The surface that the binder covered on this DUF4304 domain-containing protein was formed by two loops and the strands beside them. One loop presented a phenylalanine and the other a tryptophan, with polar and charged residues around both. The binder was a nanobody, numbered here sequentially along its chain rather than by an antibody scheme. All structures and effects on binding were computed, not measured, and may be mistaken.

Target sequence: MATAQETFRQMLRDDFAPALRELGLVGSGPLYRLPHDRHWALLGFQKSAFSTRELVSFTVNLSVVPKERERSVRGLPFRPAASTFYGLSMWHSRIGRLLPGGHDHWWDVGTAPDPAVVDQVLDGVRDFALPAMRRQLDRH

Starting nanobody: QLQLVESGGGLVQAGGSLRLSCTASGSIIQGGWFRQGPGKEREFVAYINLYTGNTYYADSVKGRFTISRDNAKNTLYLQMNSLKSEDTAVYYCAALSVSDDEVMVWGKGTRVTVSS

The first candidate carried the replacement G32I, and the modelled interface deteriorated sharply relative to the start, which served as the working design. Binder G32 had only grazed target F50, and with isoleucine the nanobody could not be placed reliably. A branched side chain may not have fitted so near that ring.

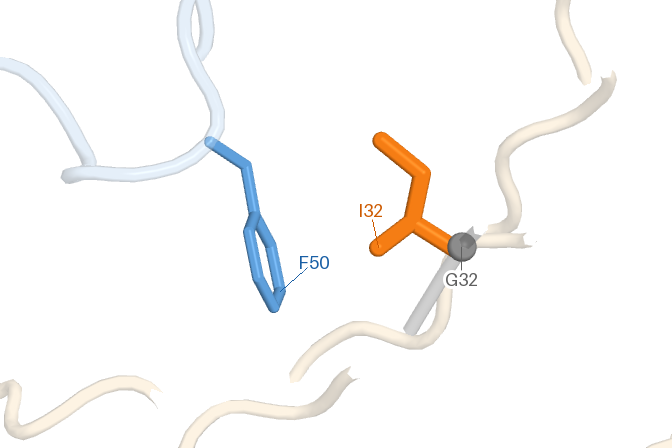
G32I is shown beside target F50, with the old side chain gray, the new one orange and the target residue blue. Here and below, any dashes link polar atoms that lie close in one sampled model; a bond that most other predictions lack is treated as absent in the text.

N49T was predicted to bind far more weakly. Binder N49 had hydrogen-bonded to target D108 and to the backbone of target W106. No dependable pose emerged with threonine, which is shorter, lacks the amide and probably could not bridge those partners.

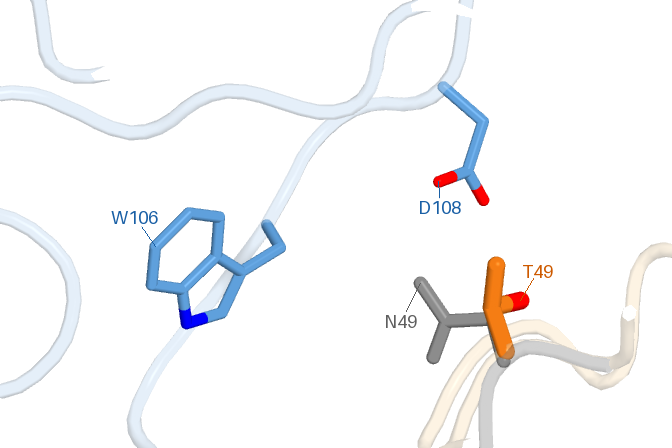
N49T is laid onto the working design's pose near target W106 and D108.

With E102R/M104L, the modelled interface again deteriorated greatly. Binder M104 had rested against target A49 and F50, while E102 had only brushed target Q46 and A49. Branched leucine may have fitted less well than flexible methionine, but the pose was uncertain and the charge reversal could also have contributed.

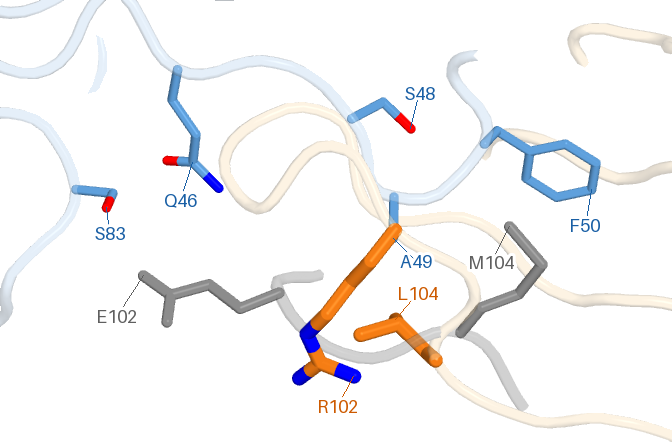
E102R/M104L is overlaid on the earlier pose with target Q46, S48, A49, F50 and S83.

G31W weakened predicted binding. Like its neighbour, binder G31 had made only glancing contact with target F50. The candidate had no trustworthy pose, so it was unclear whether tryptophan crowded the target or disturbed the binder's own loop.

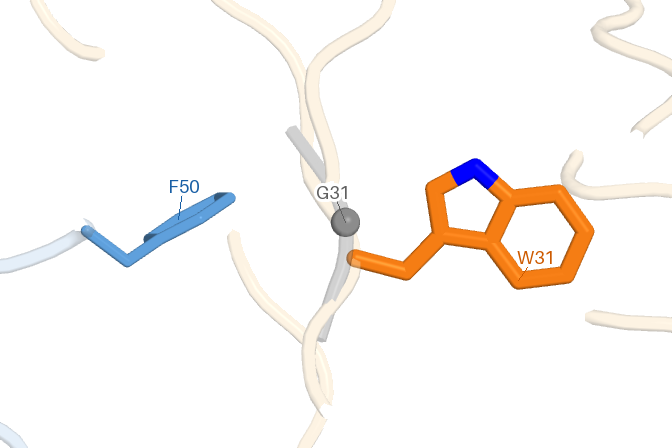
G31W appears beside target F50.

A94F made the modelled interface much worse. The small methyl group of binder A94 had sat against target F50, and with phenylalanine there the complex had no settled arrangement. Aromatic rings often pack well together, but this spot apparently lacked room for another.

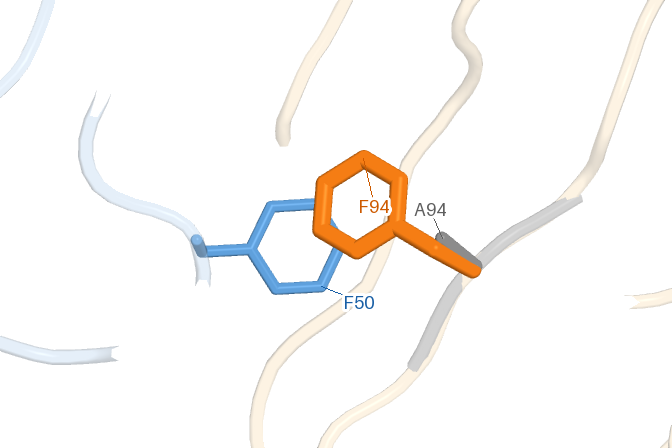
A94F is superimposed on the earlier pose next to target F50.

The candidate G31D/Y47E was expected to bind far more weakly. Binder Y47 had lain against target F50, L55 and D108 and hydrogen-bonded to D108, while G31 skimmed F50. No reliable pose remained. Glutamate plausibly both lost the ring's packing and repelled D108, although its effect could not be separated from that of G31D.

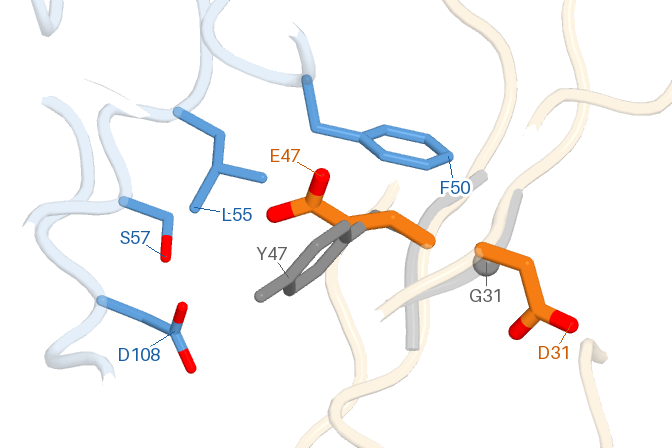
G31D/Y47E is laid onto the earlier pose among target F50, L55, S57 and D108.

Predicted binding also fell steeply with Y47F/D101I. Phenylalanine kept the ring of binder Y47 but lacked the hydroxyl that bonded to target D108. Binder D101 had touched target W106 and formed a salt bridge with target R94, a pairing that isoleucine cannot make. Either loss might explain why this candidate could not be positioned with confidence.

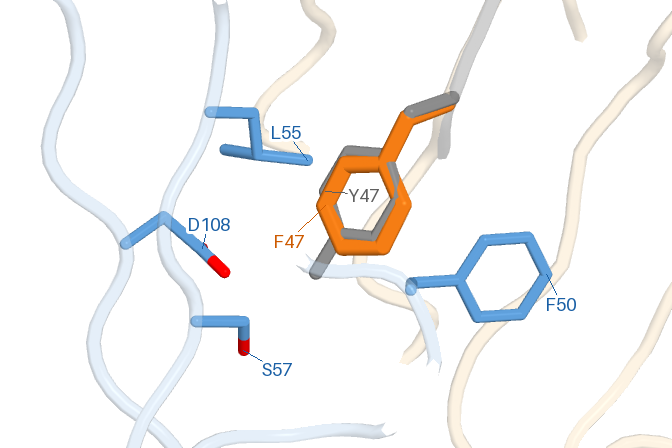
Y47F is shown with target F50, L55, S57 and D108.

After G31K/Y56R, the modelled interface deteriorated severely. Binder Y56 had covered target L55, D108 and V109, and G31 had lain at the edge of target F50. Arginine might in principle pair with D108, but no credible pose supported that. The lost aromatic surface, the added lysine or both could have been responsible.

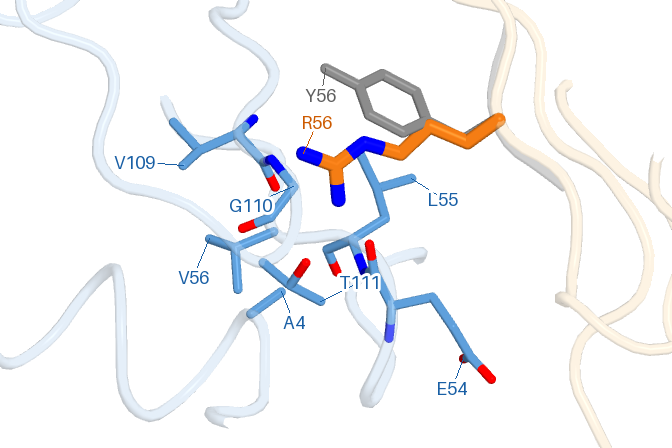
Y56R is overlaid on the earlier pose with target A4, E54, L55, V56, V109, G110 and T111.

G31D alone was predicted to bind much more weakly, so it could have sufficed to spoil the earlier pair with Y47E. The light touch on target F50 gave way to an uncertain pose. Because the larger tryptophan had cost less, size was probably not the whole explanation; charge near F50 or the loss of glycine's backbone freedom may have mattered.

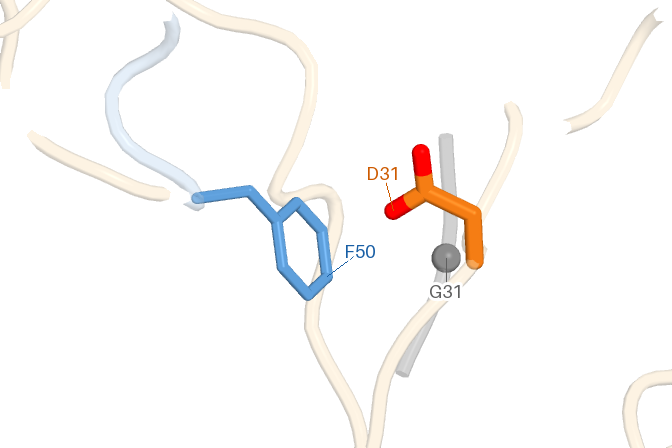
G31D is superimposed on the earlier pose beside target F50.

L96V improved the modelled interface. Binder L96 had contacted target F50, whereas valine met both A49 and F50, and binder D101 gained a hydrogen bond to target Q46. The shorter hydrophobic side chain may have let the binder's loop settle closer. This candidate became the working design.

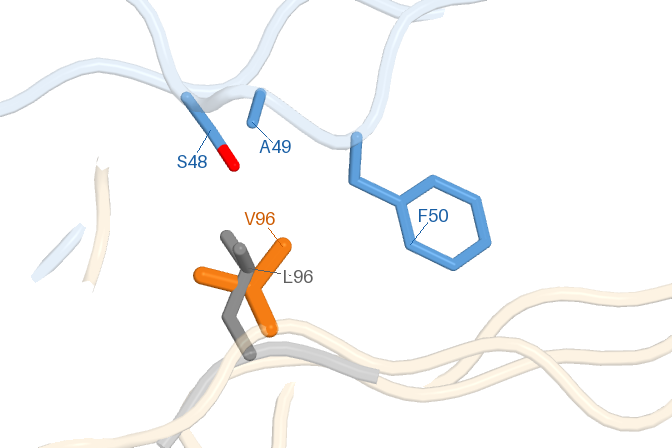
L96V appears with target S48, A49 and F50.

Adding E102K tightened predicted binding, and the replacement was kept. Binder E102 had scarcely reached target A49, but lysine hydrogen-bonded to the backbone of target S83. Its long side chain ends in an amine that can donate to a backbone carbonyl, which may explain its advantage over glutamate.

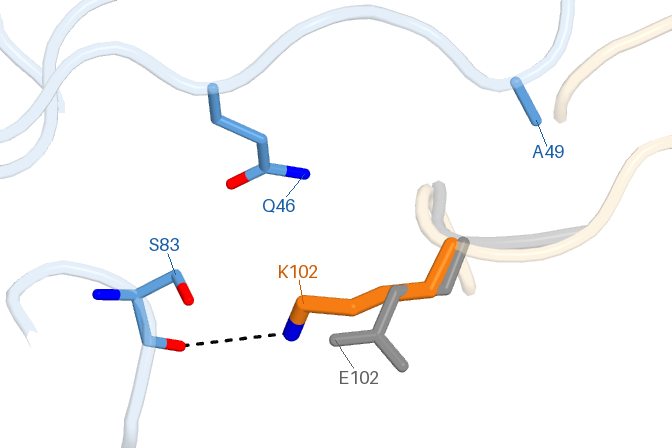
E102K is shown with target Q46, A49 and S83.

On that background, G32F caused a large deterioration in the modelled interface. Binder G32 had still lain just within reach of target F50, and phenylalanine left no convincing pose. Together with G32I, this suggested that the position could not take bulk, whether aliphatic or aromatic.

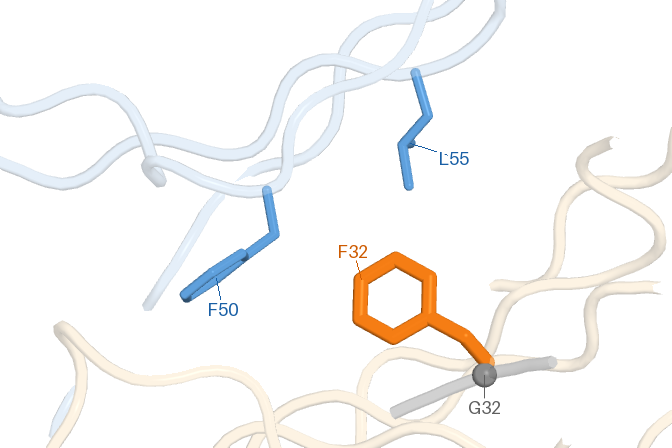
G32F appears near target F50 and L55.

The candidate I29L/Y51G was predicted to bind more tightly and became the working design. Binder L29 leaned on target W106 as isoleucine had, while G51 gave up the tyrosine's contacts with target H103 and D104. Target S57 now hydrogen-bonded to binder Y47 instead of Q30, and binder D101 no longer sat near the like charge of target D104. Binder K102 lost its bond to target S83. Reduced repulsion may have helped, but neither replacement was tried alone, so neither could be credited.

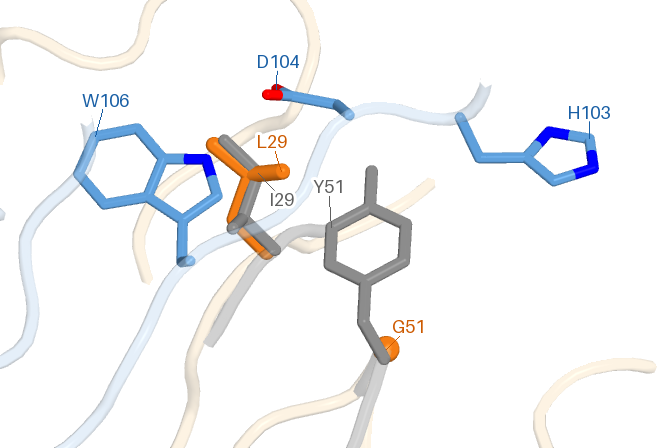
I29L/Y51G is shown with target H103, D104 and W106.

With Q30F, the modelled interface deteriorated markedly. Binder Q30 had hydrogen-bonded to target S48 and nestled against F50 and S57. Phenylalanine touched all of these and target W106 but could not make the bond. Binder K102 regained its bond to target S83, while binder Y56 lost contact with target V109. Covering serine hydroxyls without offering a partner perhaps cost more than the added packing returned.

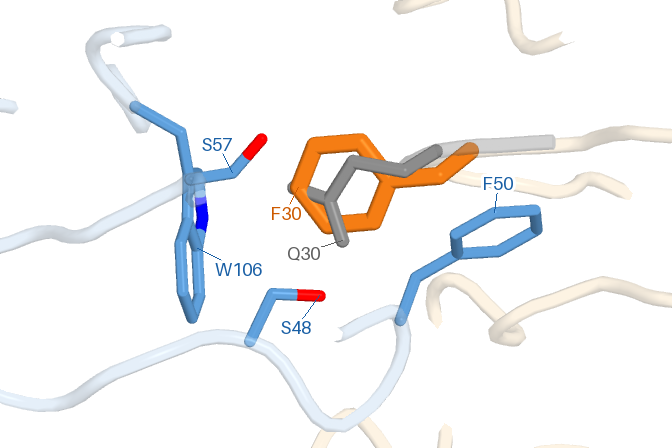
Q30F appears among target S48, F50, S57 and W106.

Q30V/Y47V gave far weaker predicted binding. Valine side chains could reproduce neither the bond from binder Q30 to target S48 nor those from binder Y47 to target S57 and D108, and they offered less surface to target F50. No firm pose was found, and the damage could not be assigned to either replacement.

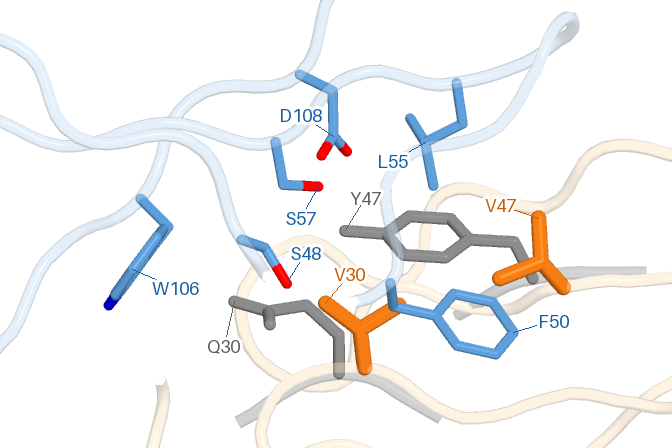
Q30V/Y47V is shown with target S48, F50, L55, S57, W106 and D108.

The best design overall carried I29L/Y51G/L96V/E102K. Its interface was modelled with confidence, and it was predicted to bind far more tightly than the start.

Final nanobody: QLQLVESGGGLVQAGGSLRLSCTASGSILQGGWFRQGPGKEREFVAYINLGTGNTYYADSVKGRFTISRDNAKNTLYLQMNSLKSEDTAVYYCAAVSVSDDKVMVWGKGTRVTVSS

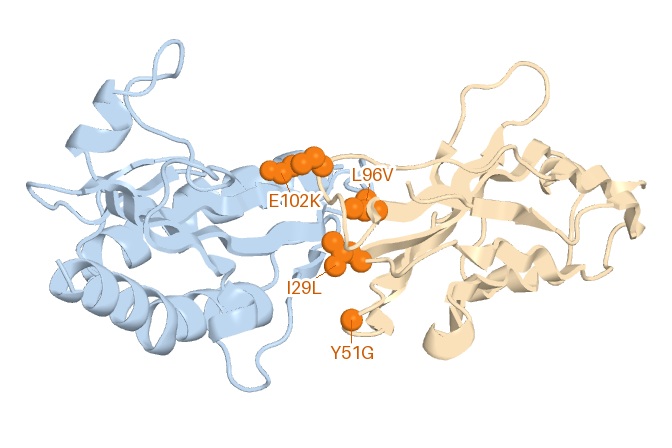
The whole final complex is shown with the target pale blue, the binder pale orange and the side chains that differ from the start as orange spheres.

The predictions favored a binder that enclosed target F50 with hydrophobic side chains at F34, F44, Y47, V96 and M104, while staying small at G31, G32 and A94. Around target D108, the favored design offered neutral hydrogen-bonding groups from binder Y47, N49 and N54, with the ring of Y56 alongside. Binder L29 and D101 met target W106, the acidic D101 also paired with target R94, and the amide of binder Q30 served target S48. Lysine was preferred to glutamate at binder position 102, and glycine at 51 was favored in company with L29. The changes to avoid were added bulk or charge beside target F50, a shorter side chain at binder position 49, and nonpolar replacements for the binder's hydrogen-bonding groups, even where they touched more of the target.